Side-chain replacements in a nanobody designed against ant replication protein A

The target was the replication protein A 70 kDa DNA-binding subunit from Formicidae, possibly a single domain of it.

Target sequence: MYNLTEGALEKIMRDIDVPNPVLQVLSYKKLPRNANKDGSGNDRFRLLISDGQKLNSFTMLSAQLNDLITKNILNDYAICEITKYFMSSVYNNGEYKRVMLILDMEVLVSGDQVGNKIGNPTNIEMKP

Starting nanobody, numbered sequentially and not by an antibody scheme: EVQLVESGGGLVQAGGSLRLSCVASGIGSSMDEMAWYRQPPGNERDWVATIAGEFTFYADSVKGRFTVSRDNAKNTLYLQMNSLEPEDTATYYCWDFFKDIWGQGTLVTVSS

The two are predicted to dock like this:
């Protein structure tokens, strides 16, 4: 049984370094494709992640990691070690949003083994 | 809005080198995560390399031969391709991950 790195998400949002946090991926959602494309692009995924205390829904999986989803290695409730990430500011609907971009990760426990959400995490406040 | 334009493709003999450029137009845009993909004739578009923040990532087939880099002052993404092989023949595209925007592509042909 793995323990989540509680408090990691608040630190990350405040630009405090948290090396290799262990987080739960509660779910993922495929984002819509740009309508002006011919359909030959990559899928993009947004993740709902938890550190056991807070949730962050403004997290994206870098596209070179998409095989984790398509091969069902990363699935709902999986426990993951995030080995590389950074925070980006993305312009959306007239404002900048802070987005956590996961660049590398290891699935430690399959979501099938975990089976549920750990703890009762609440939404994180989006402050710089 | 933001547009991406690739250049630098052409015909090269095996063992040769090329440098591709991808210029982003769209003043004030950040190139936080950019990638190179390639589409060999009659095949699917394949991932080549990603640059994001201070990190770079490469497909196994190009590791050690290709280098991705970025000049933020010029809004330009580069792909340095060394030791080219006929299997590297493809149309090369740059991709802006967050905006989901592709360039039009630049053709690289590697002759044996």
């Amino acid at each position: 049984m793995y323990n989540l790195t509680e408090g990691a998400l608040e630190k990350i949002m405040r630009d405090i370094d948290v090396p290799n946090p262990v987080l739960q991926v509660l779910s993922y959602k495929k984002l819509p494709r740009n309508a002006n494309k011919d359909g030959s692009g990559n899928d993009r995924f947004r993740l709902l992640i938890s550190d056991g205390q807070k949730l962050n829904s403004f997290t994206m999986l870098s596209a070179q990691l998409n095989d984790l989803i398509t091969k069902n290695i990363l699935n709902d409730y999986a426990i993951c070690e995030i080995t590389k990430y950074f925070m980006s500011s993305v312009y959306n609907n007239g404002e900048y949003k802070r987005v956590m971009l996961i660049l590398d990760m290891e699935v430690l426990v399959s979501g099938d083994q975990v089976g549920n959400k750990i703890g009762n995490p609440t939404n994180i406040e989006m402050k710089p | 809005e933001v547009q991406l334009v690739e250049s630098g493709g052409g015909l090269v003999q095996a063992g040769g080198s090329l440098r591709l450029s991808c210029v982003a137009s769209g003043i004030g845009s950040s190139m936080d995560e950019m990638a190179w993909y390639r589409q060999p004739p009659g095949n699917e578009r394949d991932w080549v390399a990603t640059i994001a923040g201070e990190f770079t990532f490469y497909a196994d087939s190009v590791k050690g031969r290709f280098t991705v880099s970025r000049d933020n002052a010029k809004n330009t993404l580069y792909l340095q391709m060394n030791s080219l092989e006929p299997e590297d023949t493809a149309t090369y595209y740059c991709w802006d991950f967050f905006k989901d925007i592709w360039g039009q592509g630049t053709l690289v042909t590697v002759s044996s």

All structures and outcomes below were computed, and none has been tested by experiment.

The first mutant combined E33V, G53I and D100L. In the nanobody, Glu33 had hydrogen-bonded to the target's Ser62 and lain against its Leu101, Gly53 had grazed target Phe86, and Asp100 had contacted target Asn34 and Arg44, with a hydrogen bond to the Asn34 backbone. Predicted binding was reduced. No reliable complex emerged, and the loss could not be assigned to any one replacement.

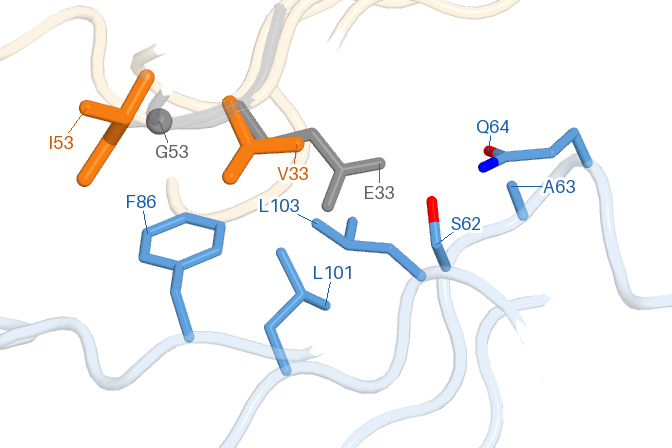
E33V and G53I overlaid on the earlier pose near target Ser62, Phe86 and Leu101, with old side chains gray, new ones orange and target residues blue. Each close-up shows one of several predicted models, with close polar atoms joined by dashes; some don't hold up in repeat predictions, and the text doesn't count them.

W95F altered a CDR3 tryptophan that rested against Asn42, Arg44 and Ala63 of the target. The predicted effect was strongly negative, leaving the nanobody without a well-defined position. Phenylalanine is also aromatic, but its smaller ring probably could not span the same surface.

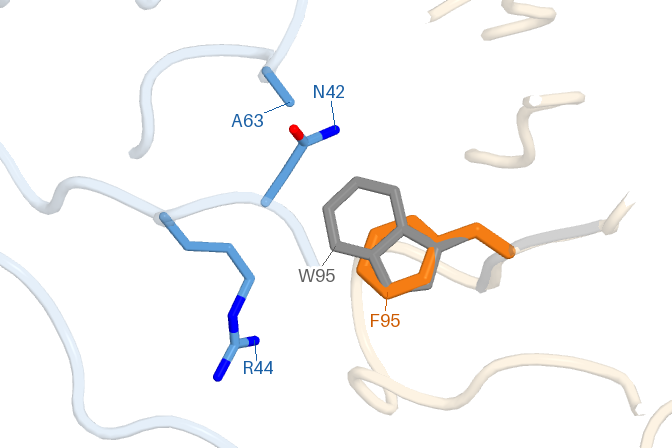
W95F overlaid on the earlier pose beside target Asn42, Arg44 and Ala63.

F98D replaced a CDR3 residue whose backbone hydrogen-bonded to target Arg44 and whose ring lay among target Met60, Ser88, Val90, Val99 and Leu101. By the model, this mutant was far less likely to bind. Its placement was uncertain, but exchanging a large ring for a carboxylate on a mostly hydrophobic patch would be expected to sacrifice packing and shield a charge from water.

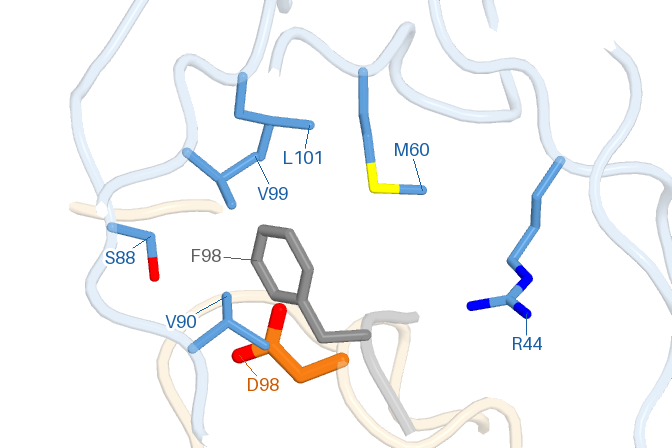
F98D overlaid on the earlier pose among target Arg44, Met60, Val90, Val99 and Leu101.

F97I changed the neighbouring phenylalanine, which also bonded to target Arg44 through its backbone and touched the target at Arg44, Met60, Ser62, Ala63 and Leu101. A large predicted loss followed, with no convincing binding arrangement. Isoleucine is hydrophobic too, so its shorter reach or its branching next to the backbone was the likelier problem.

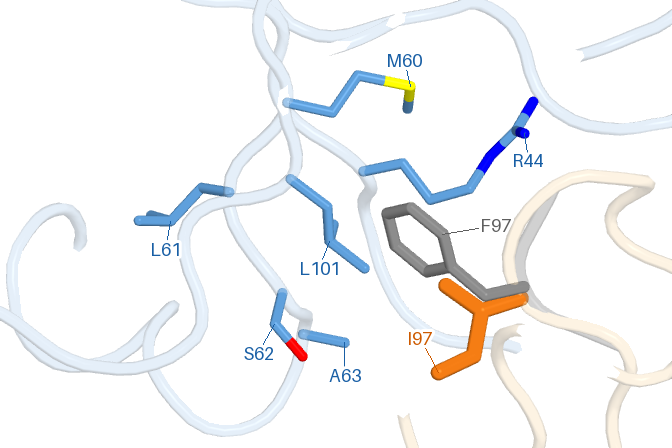
F97I overlaid on the earlier pose near target Arg44, Met60, Ser62 and Leu101.

D32R, T50Q and G53R were introduced together. Asp32 in CDR1 had hydrogen-bonded to and leaned on target Ser88, while in CDR2 Thr50 had brushed target Ser62 and Gln64, and Gly53 target Phe86. The combination was predicted to weaken binding greatly and gave no dependable structure. The longer side chains may have crowded the interface, although their effects could not be separated.

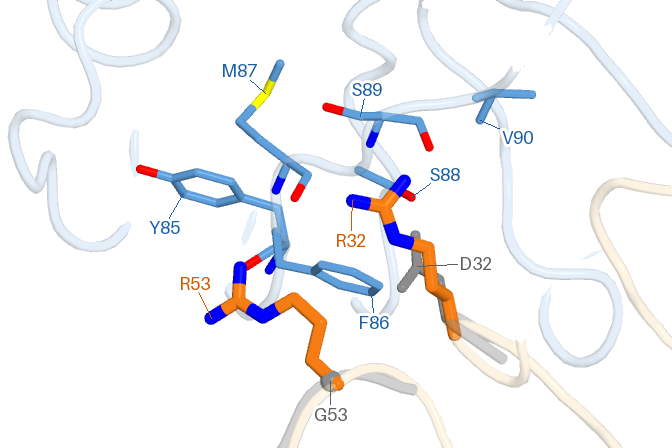
D32R and G53R overlaid on the earlier pose near target Phe86, Ser88 and Val90.

F97T put a small polar residue in place of the ring lying between the target's Arg44, Met60, Ser62, Ala63 and Leu101. Predicted binding fell sharply, and the model could not place the nanobody with confidence. Like isoleucine, threonine branches at its first side-chain carbon and probably reached too little of the site.

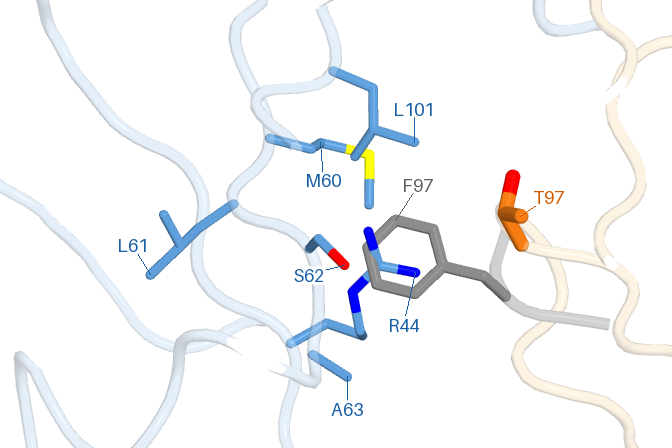
F97T with target Arg44, Met60, Ser62, Ala63 and Leu101.

Another mutant carried D32I, T50L and F98V, changing the residues that met target Ser88, target Ser62 and Gln64, and the target patch around Met60 and Val90, respectively. It was much less likely to bind, by the model, and its orientation was unresolved. Loss of the Phe98 ring was a plausible contributor, given F98D, but was not isolated here.

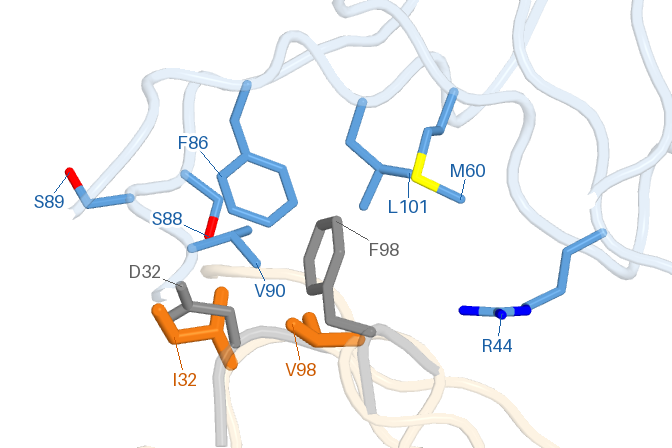
F98V and D32I overlaid on the earlier pose near target Met60, Phe86, Ser88, Val90 and Leu101.

A52I, G53N and D100N were then combined. Ala52 in CDR2 had sat against target Leu103, Gly53 at the edge of target Phe86, and Asp100 against target Asn34 and Arg44. The predicted loss was large, and no trustworthy complex was obtained. Added bulk in CDR2 or removal of a negative charge beside Arg44 could each have been responsible.

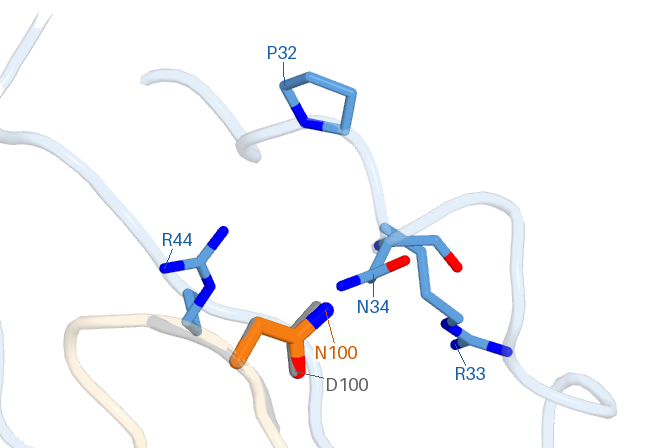
D100N overlaid on the earlier pose beside target Arg33, Asn34 and Arg44.

D32L alone replaced the aspartate that hydrogen-bonded to target Ser88. Predicted binding was improved, and this mutant succeeded the starting nanobody as the best design so far. Leu32 settled against target Phe86 and Leu101. Elsewhere, nanobody Phe57 gained contact with target Gln64, and nanobody Phe98 lost contact with Ser88. Leucine probably suited these nonpolar surroundings better than a carboxylate did, even at the cost of a hydrogen bond.

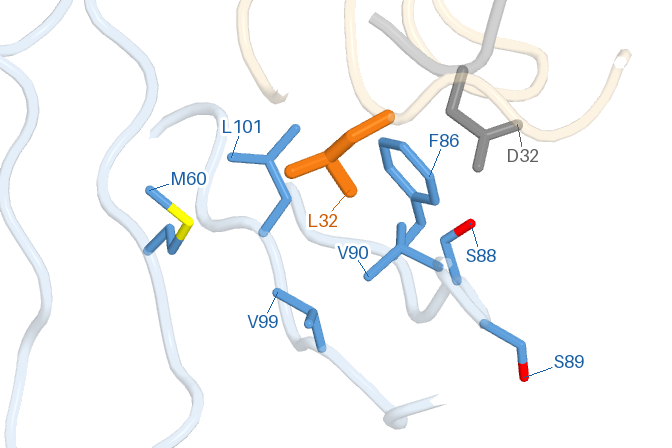
D32L with target Phe86, Ser88 and Leu101.

On this new background, G53L added a side chain where glycine had only skimmed target Phe86. The predicted effect was negative. Leu53 did rest on Phe86, but nanobody Leu32 no longer did, suggesting that one contact had merely displaced another. The CDR2 turn may also have depended on glycine's backbone flexibility.

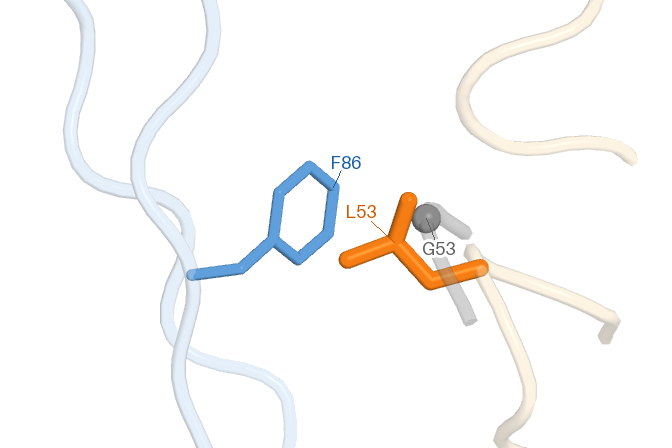
G53L beside target Phe86.

A52E changed the adjacent alanine, which in the best design so far touched both Phe86 and Leu103 of the target. It was predicted to weaken binding severely. Without a credible pose the cause could only be inferred, but a long, charged side chain was a poor match for a close, hydrophobic contact.

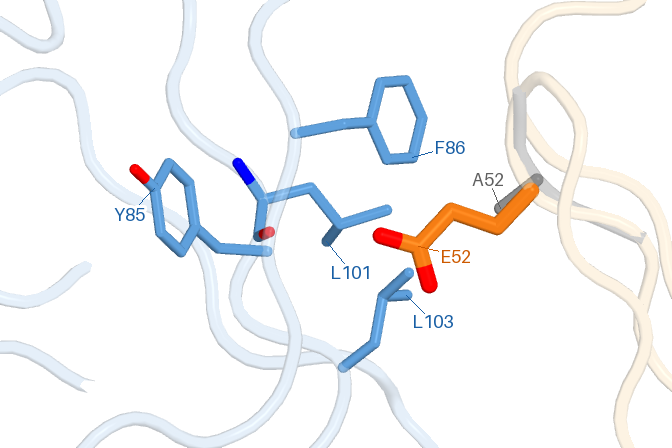
A52E overlaid on the earlier pose near target Phe86, Leu101 and Leu103.

F97I was tried again, now alongside Leu32, with the original phenylalanine making the same contacts to target Arg44, Met60, Ser62, Ala63 and Leu101. Once more there was a large predicted loss and no settled complex. The leucine in CDR1 evidently did not compensate for the presumed poor fit of isoleucine.

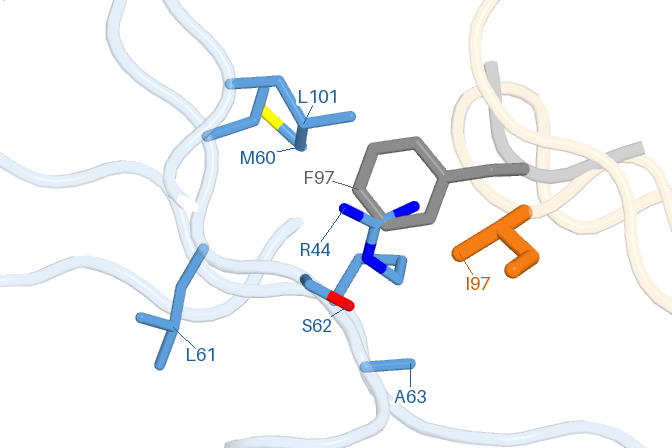
F97I in the Leu32 design, with target Arg44, Met60, Ser62 and Leu101.

G53E placed glutamate at the glycine bordering target Phe86. The model judged this mutant far less likely to bind and found no reliable position for it. Every mutant that replaced Gly53 had fared worse, consistent with a need for little bulk or a flexible backbone. A charge beside the aromatic ring may have added to the penalty.

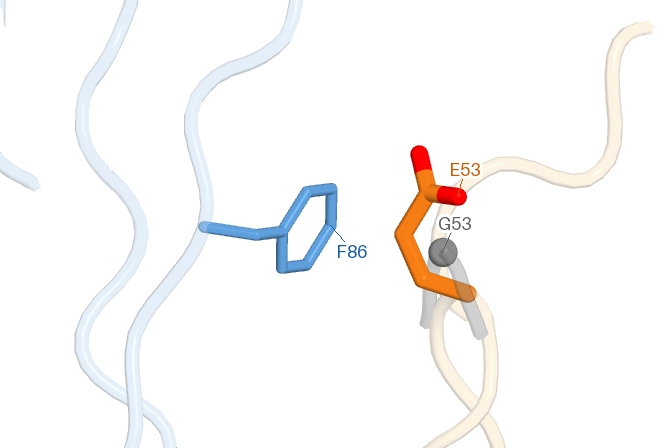
G53E beside target Phe86.

E33A shortened the CDR1 glutamate that hydrogen-bonded to target Ser62 and lay against target Leu101. The predicted gain was large, and the mutant became the best design so far, retaining Leu32. Ala33 made only a glancing contact with Leu101, while nanobody Leu32 lost its contact with target Phe86 and nanobody Phe57 its contact with target Gln64. The contacts therefore did not explain the gain. Possibly, holding a bulky charged group against Leu101 had cost more than the hydrogen bond returned.

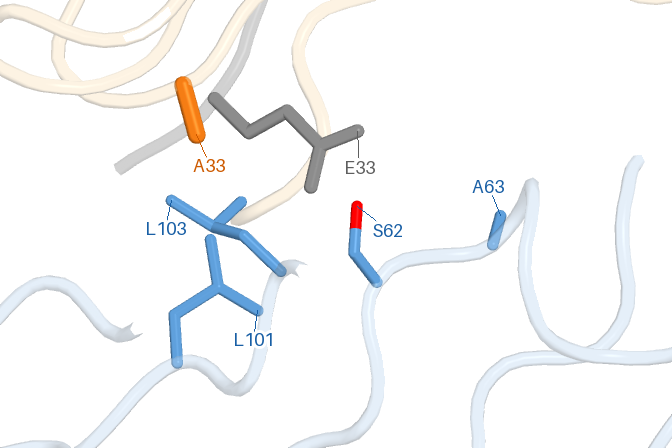
E33A with target Ser62, Ala63, Leu101 and Leu103.

With Leu32 and Ala33 in place, F97Q replaced the ring that contacted target Arg44, Met60, Ser62, Ala63 and Leu101. Predicted binding was essentially unchanged, and phenylalanine was kept. Gln97 preserved the backbone bond to Arg44, lay against Ser62, and hydrogen-bonded to both Ser62 and the Ala63 backbone. Longer than isoleucine or threonine and unbranched near the backbone, it apparently reached polar partners that offset the lost packing, although the different background may also have helped.

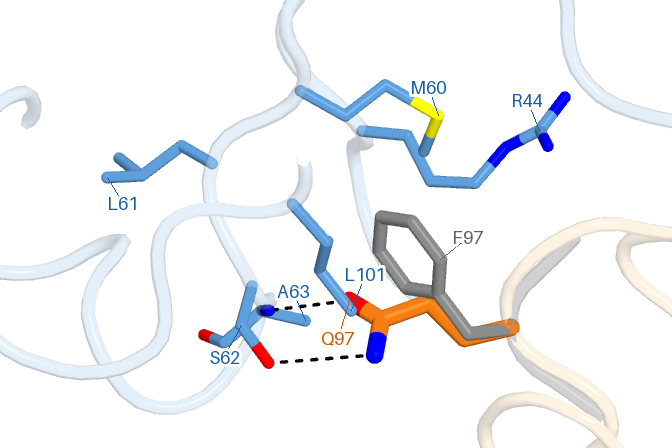
F97Q with target Arg44, Met60, Ser62 and Ala63.

S29D, F55Y and F57S were made together. Ser29 in CDR1 had no persistent contact with the target, whereas both CDR2 phenylalanines lay against target Lys84 and Leu103. The set was predicted to strengthen binding and was carried forward as the best design so far. Tyr55 kept both contacts, and neither Asp29 nor Ser57 engaged the target consistently. Nanobody Arg45 lost a salt bridge to target Asp38 and a hydrogen bond to target Ser40. These changes did not account for the gain, and no single replacement could be credited, but one aromatic ring seemed sufficient at this edge.

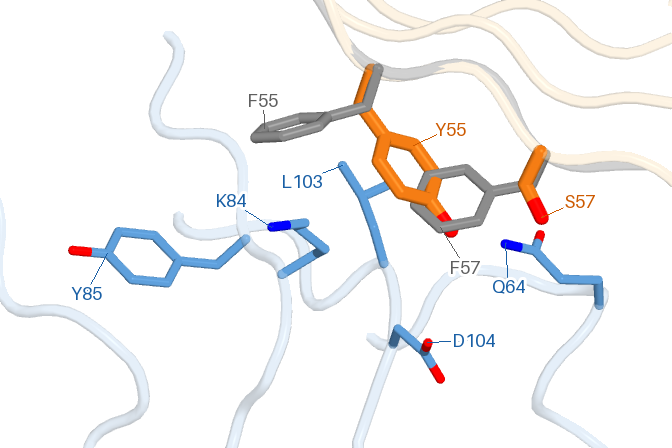
F55Y and F57S with target Gln64, Lys84 and Leu103.

F97A cut back to a methyl group the side chain then touching target Arg44, Met60, Ser62 and Leu101. Predicted binding was greatly reduced. Ala97 scarcely reached Arg44 and Met60, and the backbone hydrogen bond to Arg44 was gone. A longer side chain probably both filled the site and held the CDR3 backbone in position.

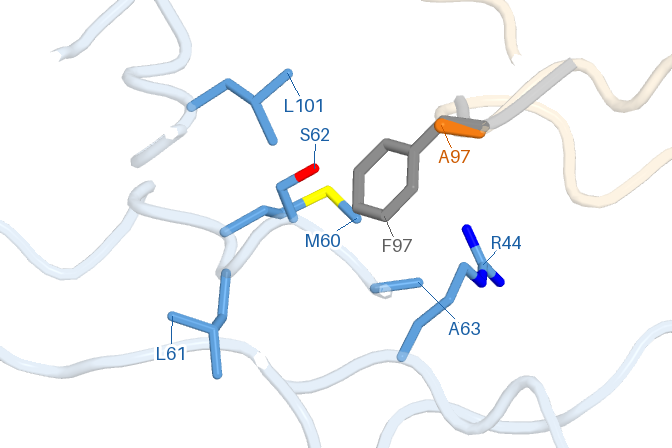
F97A with target Arg44, Met60, Ser62 and Leu101.

The best design overall carried S29D, D32L, E33A, F55Y and F57S. By the model, it was far more likely to bind than the starting nanobody, and its interface was predicted with confidence.

Final sequence: EVQLVESGGGLVQAGGSLRLSCVASGIGDSMLAMAWYRQPPGNERDWVATIAGEYTSYADSVKGRFTVSRDNAKNTLYLQMNSLEPEDTATYYCWDFFKDIWGQGTLVTVSS

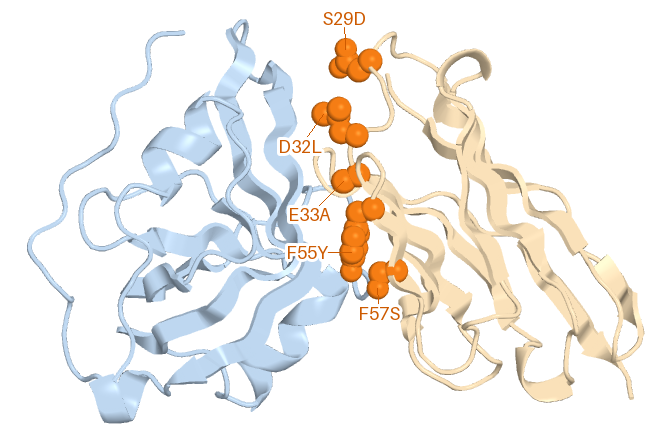
The final complex, with the target pale blue, the nanobody pale orange and side chains that differ from the start as orange spheres.

Taken together, the predictions favored an interface carried by CDR3: tryptophan at 95 against target Asn42, Arg44 and Ala63, and phenylalanine at 98 on the hydrophobic patch of target Met60, Val90, Val99 and Leu101. Position 97 suited a long side chain, either phenylalanine for packing or glutamine for hydrogen bonding. The backbones of nanobody residues 97 and 98 bonded to Arg44, and nanobody Asp100 formed a salt bridge with it and bonded to target Asn34, although Asp100 was never replaced alone. Nanobody Tyr37, Trp47, Thr50 and Trp102 added contacts around target Asn42 and Gln64.

Near target Phe86, Leu101 and Leu103, the predictions favored leucine at 32 and alanine at 33 over the original acidic residues, with small Ala52 and Gly53 retained. An aromatic residue at 55 covered target Lys84 and Leu103, while the ring at 57 appeared dispensable. They argued against smaller side chains at 95 and 98, short or beta-branched ones at 97, added bulk at 52 and 53, and carboxylates pressed against the target's hydrophobic strands.